The target is the competence protein ComGD from Carnobacteriaceae, or possibly one domain of it.

Target sequence: MIITFLFVIGIQFQKSALQDMTCQLFFEAFQEKLLYAQHQSIVTHQDSIVTVNMKTHEVYTNLALDKSLKVPRVLSGMTHAYCFSKDTGTLKRYDTFTSYTETYTYILHVQFGRGVCYLEKIKRY

Starting minibinder: SIILIIIIVHLIQTIIQFKKLDKKAKEIYGVKNEDDEEEYKKSVEKYYKLFIKLNLIQLKIKLYIVNQ

Structure prediction before any mutation:
């Protein structure tokens, strides 16, 4: 009985850790895509748009030769878009992207004027 | 013999969870070929190290509780 209970708790803990690791990996890949889009707006002389569609769980861009990026199914939130101005690479609107799972709220702070983007993780009840 | 059973079951569970993590991470990263695979390995290395560390800690806790 006690041994079975320990393994059940362990499975739940590993599942939560897997979800968190998957989400953190996504946000790192998304940050890399934002930096790539910023660079492309400068070198191609065109506005770059990166959209995270939370309804389809996909990240879309107007960029050529871009790798696909999928949003983890466990993340919920509102669809968000980032636009980098041509030639300057400035973000047209400062914004945070807020999403959440059962256990955590993830807030991505995007301040590309200084080249800084960081993820805040907040424990949910 | 109970201790051995706990270790074996934990190892099996760890392998299953690692395969699930790798599958999900590859889906997110869109791994399609060898060049994507190399970039993928560099990007996920720290998360795989963390996963292994957490699973070792979990095993130690299970063995400590059983030995009480």
């Amino acid at each position: 009985m006690i041994i079975t209970f320990l393994f059940v708790i362990g499975i739940q803990f590993q599942k939560s850790a897997l979800q968190d690791m998957t989400c953190q990996l996504f946000f790192e890949a998304f940050q890399e895509k934002l930096l790539y889009a910023q660079h492309q707006s400068i070198v191609t002389h065109q506005d770059s748009i990166v959209t995270v569609n939370m309804k389809t769980h996909e990240v879309y861009t107007n960029l050529a030769l871009d790798k696909s990026l999928k949003v983890p199914r466990v993340l919920s939130g509102m669809t968000h878009a980032y636009c980098f101005s041509k030639d300057t690479g400035t973000l047209k609107r400062y914004d945070t992207f807020t999403s959440y799972t059962e256990t955590y709220t993830y807030i991505l702070h995007v301040q590309f004027g200084r080249g800084v983007c960081y993820l805040e993780k907040i424990k949910r009840y | 013999s109970i201790i051995l059973i706990i270790i074996i079951v934990h190892l099996i569970q760890t392998i299953i969870q690692f395969k699930k993590l790798d599958k999900k991470a590859k889906e997110i990263y869109g791994v399609k070929n060898e060049d994507d695979e190399e970039e993928y390995k560099k990007s996920v290395e720290k998360y795989y190290k963390l996963f292994i560390k957490l699973n070792l800690i979990q095993l130690k806790i299970k063995l400590y509780i059983v030995n009480q």

Every structure here is modelled, and every effect on binding is a prediction rather than a measurement.

## Round 1: positions 2 and 51

The binder takes two mutations, I to V at position 2 in its first helix and F to S at position 51 in its second. The parent, meaning the best design so far, is the starting sequence, which has no reliable placement on the target and so no contacts to assign.

Against the parent, the pair is predicted to make a poorer binder. The variant cannot be placed either. Both mutations remove hydrophobic surface, but no contacts explain the result.

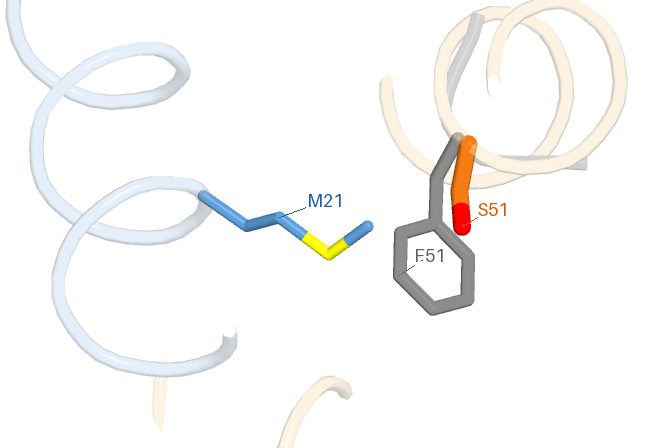
F to S at position 51 near target M21, with the old binder laid onto the new pose; the old side chain is gray, the new one orange and target residues blue. Each close-up shows one of several predicted models, with close polar atoms joined by dashes; only those that persist from model to model count as bonds in the text.

## Round 2: position 46

K to I at position 46 exchanges a positive charge in the second helix for a branched hydrocarbon. The lysine's partners are unknown.

In the model, this renders the binder less sticky toward the target. The complex remains too uncertain to supply a reason.

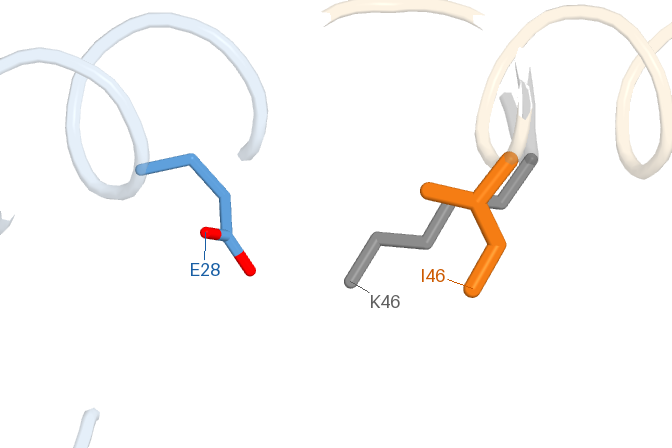
K to I at position 46, shown with target E28.

## Round 3: positions 6 and 27

The first helix receives I to K at position 6 and E to K at position 27. Neither old residue has contacts we can trust.

Together, these mutations decrease the binder's predicted affinity. The helix becomes more positive and less hydrophobic, but without a settled pose we cannot tell which change matters.

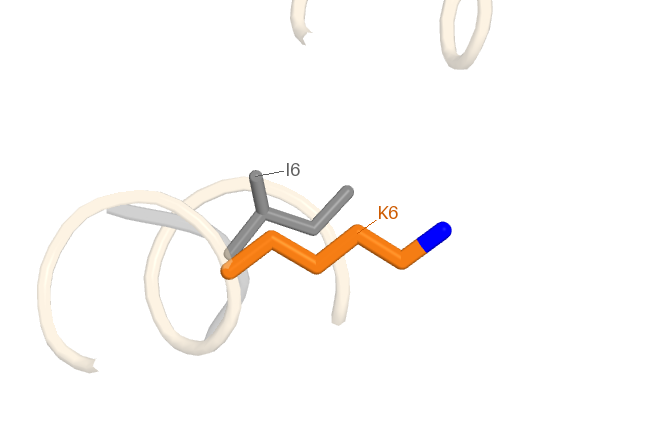
I to K at position 6, with the old binder laid onto the new pose and no target residue close enough to draw.

## Round 4: position 28

I to Y at position 28 puts an aromatic ring near the end of the first helix. What the isoleucine touches is unresolved.

Introduced into the parent, the tyrosine produces a computed loss in binding. No dependable pose emerges to explain it, and the starting sequence stays the parent.

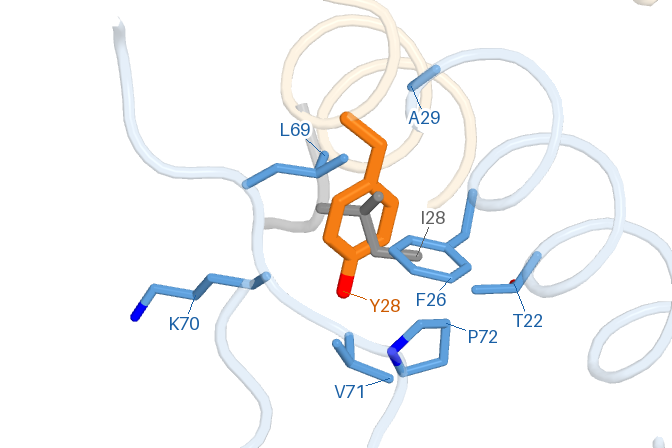
I to Y at position 28, among target residues including T22, F26, K70 and P72.

## Round 5: position 24

K to N at position 24 replaces a long, charged side chain in the first helix with a short, neutral amide. The lysine has no assignable partner.

Against the target, this variant is predicted to perform better than the parent. The binder now has a well-defined pose, in which its N24 rests against target T22 and hydrogen-bonds to it. An amide can both donate and accept hydrogen bonds, and it has less flexibility to lose than lysine, which may help fix the helix in place. This variant becomes the parent.

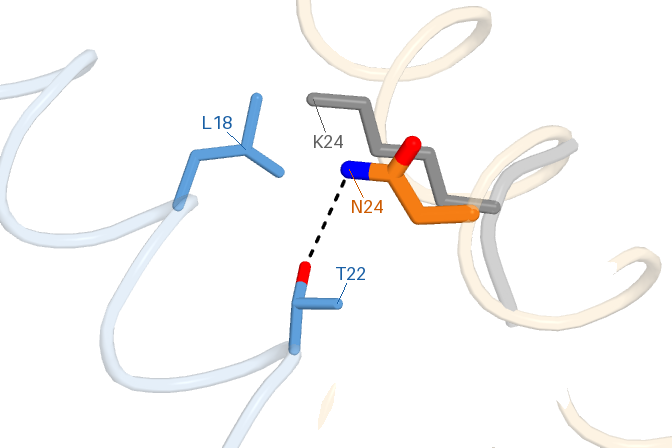
K to N at position 24, shown with target L18 and T22.

## Round 6: positions 24 and 44

Next come N to P at position 24 and V to Y at position 44. Binder N24 bonds to target T22, while V44, in the binder's second helix, lies against target L25.

The pair is predicted to leave a far poorer binder than the parent. The pose dissolves into uncertainty. Proline lacks both the side-chain amide and the backbone NH that a helix needs, and tyrosine may be too large for the valine's space. Either could be responsible, and neither is kept.

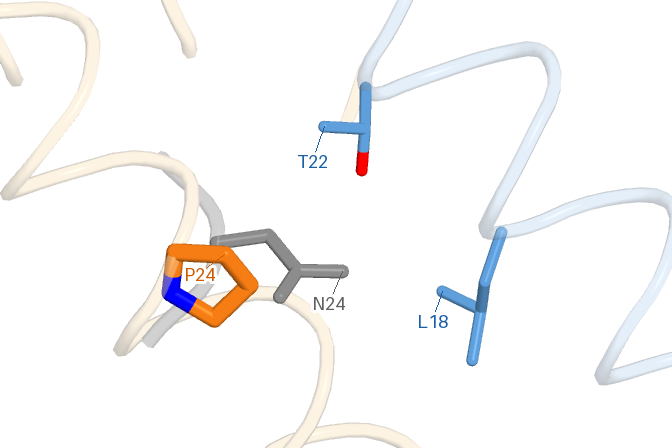
N to P at position 24, shown with target L18 and T22.

## Round 7: positions 62 and 65

Near the end of the second helix, the mutations are K to A at position 62 and I to L at position 65. The lysine contacts target L6 and F7, and the isoleucine contacts target L6.

As modelled, they make the binder less sticky, and the parent stands. Binder L65 still meets target L6, but A62 only grazes that residue and loses target F7. Lysine's long hydrocarbon stem can serve as packing surface, so shortening it is the likelier cause, though the two mutations are not separated.

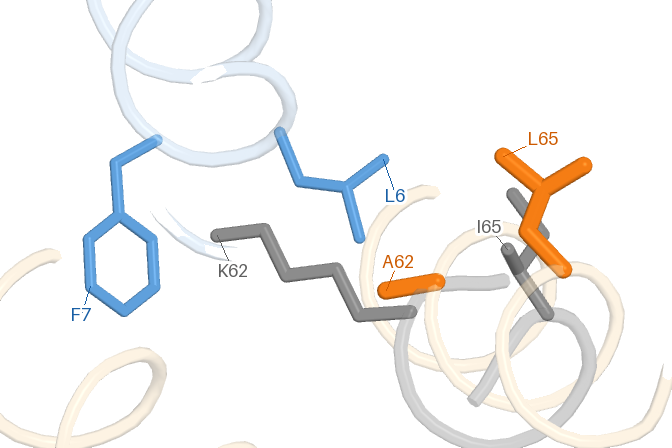
K to A at position 62 and I to L at position 65, shown with target L6 and F7.

## Round 8: positions 29 and 50

Y to H at position 29, in the first helix, accompanies L to A at position 50, in the second. The tyrosine sits against target L25 and A29, and the leucine against target M21.

These changes lower the binder's expected affinity and are dropped. The histidine retains only target A29, and the alanine scarcely reaches target M21. Binder I28 also loses target L25, although binder L54 picks up target F13. The smaller side chains probably cover the target's hydrophobic surface less completely.

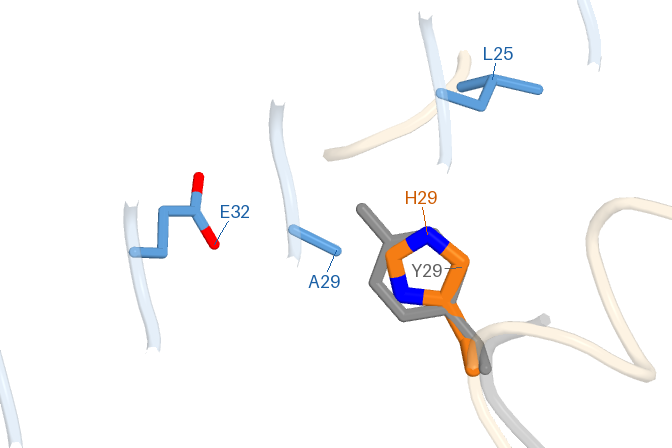
Y to H at position 29, shown with target L25, A29 and E32.

## Round 9: positions 30 and 43

This round combines G to Q at position 30, in the loop between the helices, with S to A at position 43, in the second helix. The glycine just brushes target S68, and the serine is in marginal contact with target L25, E28 and E32.

Added to the parent, the pair produces a predicted gain in binding, and both carry forward. Binder Q30 hydrogen-bonds to the backbone and side chain of target S68 and leans on target K70, while binder A43 skims target L25. Elsewhere, binder L21 meets target M21, and binder D36 forms a salt bridge with target K67. Glutamine plausibly ties the two loops together, but alanine's preference for helices may also contribute.

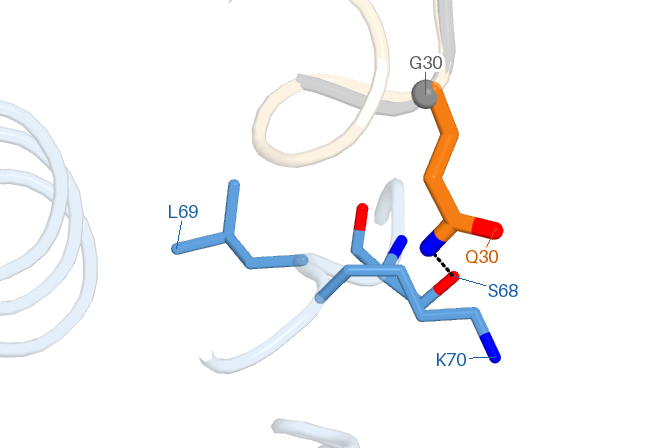
G to Q at position 30, shown with target S68, L69 and K70.

## Round 10: positions 28 and 29

Two neighbours change: I to T at position 28 and Y to W at position 29. The isoleucine nestles among target T22, L25, F26 and P72, and its backbone hydrogen-bonds to that of target K70. The tyrosine covers target L25 and A29.

The variant is predicted to perform far worse than the parent and is set aside. The threonine keeps the backbone bond but packs only against target F26, and the tryptophan touches only target A29. Added contact between binder Q30 and target S68 does not compensate. A small polar residue probably fills this hydrophobic site poorly, although the bulkier ring may share the blame.

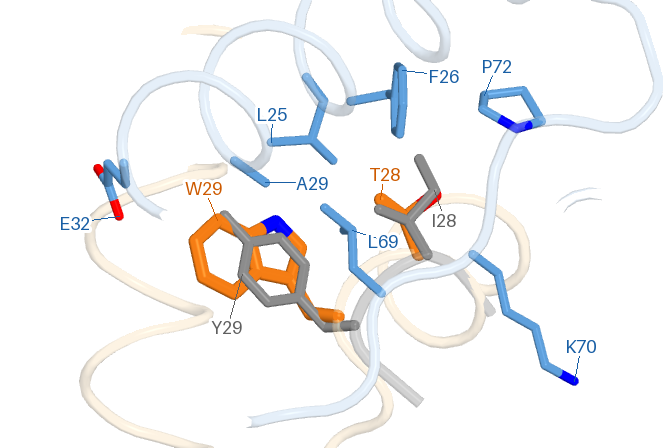
I to T at position 28 and Y to W at position 29, among target residues including L25, F26, A29 and P72.

## Round 11: position 17

Q to L at position 17 swaps an amide for a hydrocarbon midway along the first helix. The glutamine lies against target Q14.

In the model, this renders the binder much less sticky, so the parent is retained. The variant can no longer be placed with confidence. A polar side chain may suit the neighbourhood of target Q14 better, but the old contact alone does not explain so large a drop.

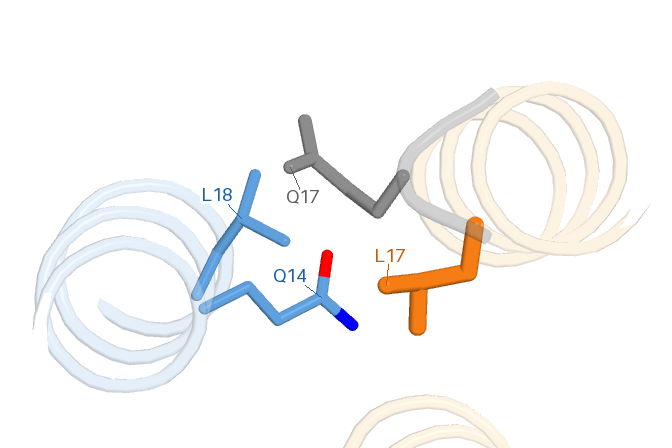
Q to L at position 17 near target Q14 and L18, with the variant laid onto the earlier design's pose.

## Round 12: positions 18 and 62

The mutations are F to L at position 18 and K to M at position 62. The phenylalanine, in the first helix, has no consistent target partner, and the lysine rests on target L6 and F7.

Together they increase the binder's computed affinity, giving a new parent. Binder L18 likewise has no steady partner, and binder M62 keeps both of the lysine's. Methionine offers similar reach without a charge, which may suit this oily patch, though position 18 could act through the binder's own fold. Binder Q17, L21 and I28 lose contact with target Q14, M21 and T22 respectively, so contacts alone do not account for the gain.

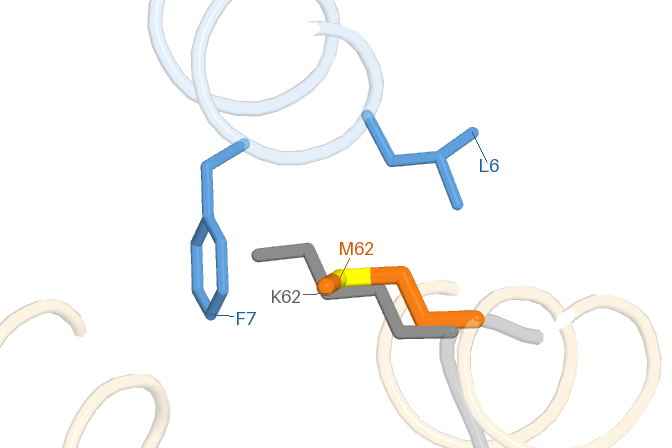
K to M at position 62, shown with target L6 and F7.

## Round 13: positions 30 and 50

Two aromatic rings arrive, with Q to F at position 30 and L to Y at position 50. The glutamine hydrogen-bonds to target S68, and the leucine contacts target M21.

Introduced into the parent, they produce a predicted loss in binding and go no further. The phenylalanine lies against target S68 and K70 without the hydrogen bond, while the tyrosine keeps target M21. Binder Y29 gains contact with target L25, and binder E39 pairs with target K67. Losing the polar link may outweigh these additions, but a cost at position 50 cannot be excluded.

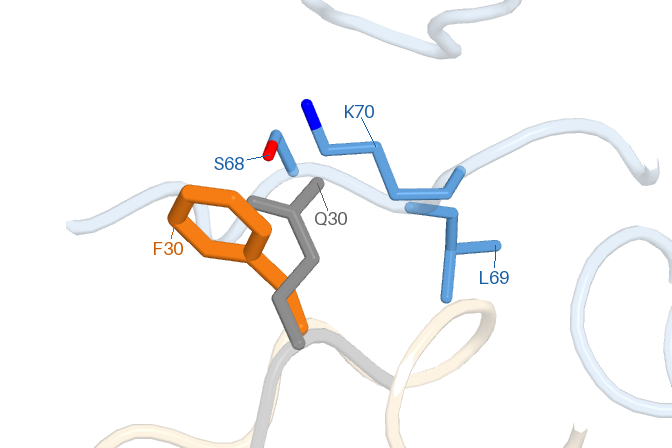
Q to F at position 30, shown with target S68, L69 and K70.

## Round 14: positions 35 and 55

The second helix takes D to E at position 35 and N to A at position 55. The aspartate makes no lasting target contact, whereas the asparagine touches and hydrogen-bonds to target Q14.

This variant is predicted to outperform the parent, and replaces it. Binder E35 only grazes target K67, as binder A55 does target Q14. The partners of target Q14 rearrange: binder T14 now hydrogen-bonds to it, binder Q17 returns to it, and binder Q58 stops packing against it. The smaller alanine may let the first helix engage this glutamine, though the credit belongs to the pair.

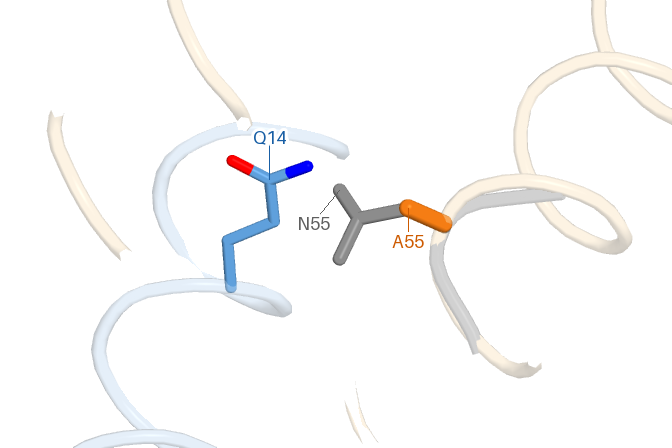
N to A at position 55, shown with target Q14.

## Round 15: positions 35 and 54

Here E to P at position 35 comes with L to E at position 54. The old glutamate is at the edge of contact with target K67, and the leucine sits against target F13.

The two mutations decrease predicted affinity and are discarded. Binder P35 has no regular target partner, and binder E54 merely skims target F13, A17 and M21. A charge probably fits badly among these nonpolar residues, although proline could also disturb the start of the second helix.

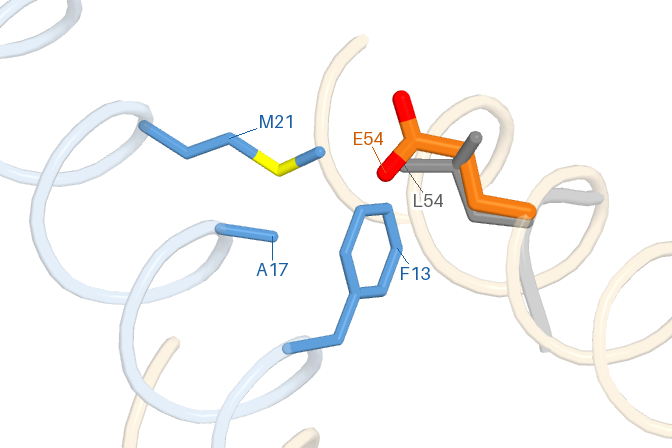
L to E at position 54, shown with target F13, A17 and M21.

## Round 16: position 35

E to G at position 35 removes the side chain that brushes target K67.

Against the parent, the mutation is predicted to leave binding about unchanged, and the glutamate stays. The glycine makes no steady contact, while new hydrogen bonds involving backbone link binder Y29 to target K67 and binder Q30 to target L69. The side chain at 35 seems dispensable, which points toward position 55 in round 14 without proving its role.

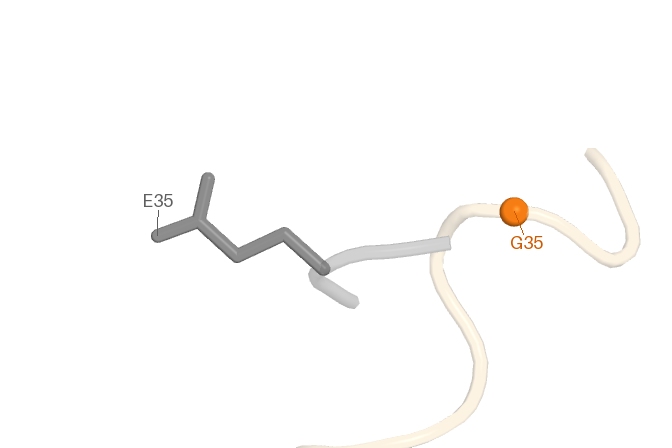
E to G at position 35, with the old binder laid onto the new pose and no target residue near enough to draw.

## Round 17: position 50

L to K at position 50 puts a charged residue where leucine meets target M21.

As modelled, the binder is about as sticky as before, and the parent is kept. The lysine also lies against target M21, probably using its hydrocarbon stem in place of leucine while its charged tip reaches water.

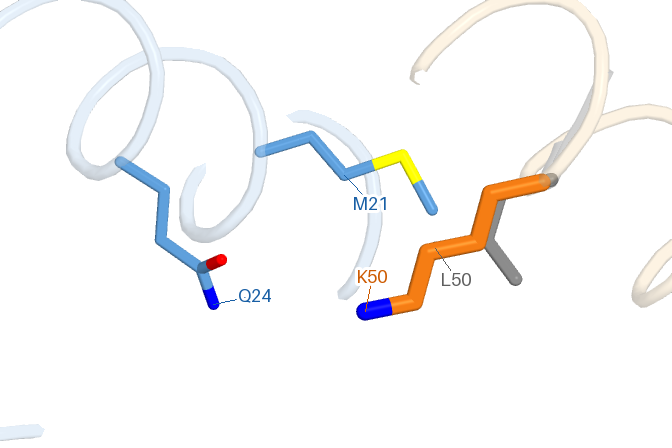
L to K at position 50, shown with target M21 and Q24.

## The best design

The best design comes from round 14 and is predicted to bind far better than the start, with a confidently modelled interface. It carries F to L at position 18, K to N at 24, G to Q at 30, D to E at 35, S to A at 43, N to A at 55 and K to M at 62.

Final sequence: SIILIIIIVHLIQTIIQLKKLDKNAKEIYQVKNEEDEEEYKKAVEKYYKLFIKLALIQLKIMLYIVNQ

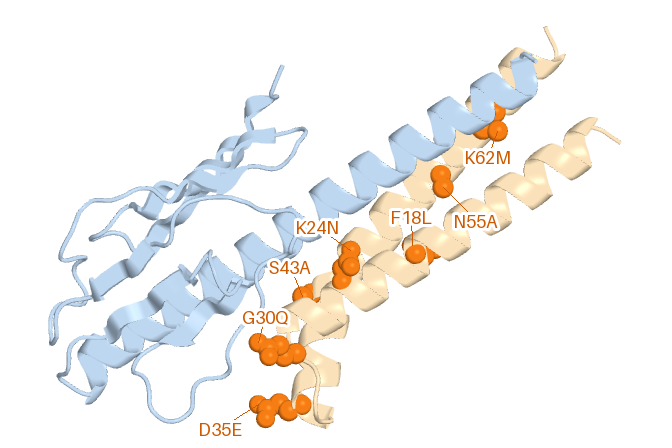
The whole final complex, with the target pale blue, the binder pale orange and side chains that differ from the start as orange spheres.

## What this target wants

The predictions favor hydrophobic cover along the target's helical surface. Binder I28 fits among target L25, F26 and P72, with binder Y29 on target A29. Binder L54 meets target F13, and a long side chain such as binder M62 reaches target F7. At binder position 50, either leucine or lysine supplies a surface for target M21.

They also favor well-placed polar groups. The clearest cases are binder N24, bonded to target T22, and binder Q17, beside target Q14, each supported by a single mutation. Binder Q30 bonds to target S68, and binder T14 and Q58 to target Q14, with a small alanine nearby at binder position 55. Binder K46 and Y47 engage target E28, while the binder's acidic D36 and E39 pair with target K67, though several of these residues are never varied.

The predictions argue against hydrophobic replacements for binder Q17 or K46 and against tyrosine at 28, the last two tested only before a pose emerges. With less certainty, because the mutations come in pairs, they also disfavor proline at binder position 24, threonine at 28, histidine or tryptophan at 29, phenylalanine at 30, alanine at 50 or 62, and a negative charge at 54.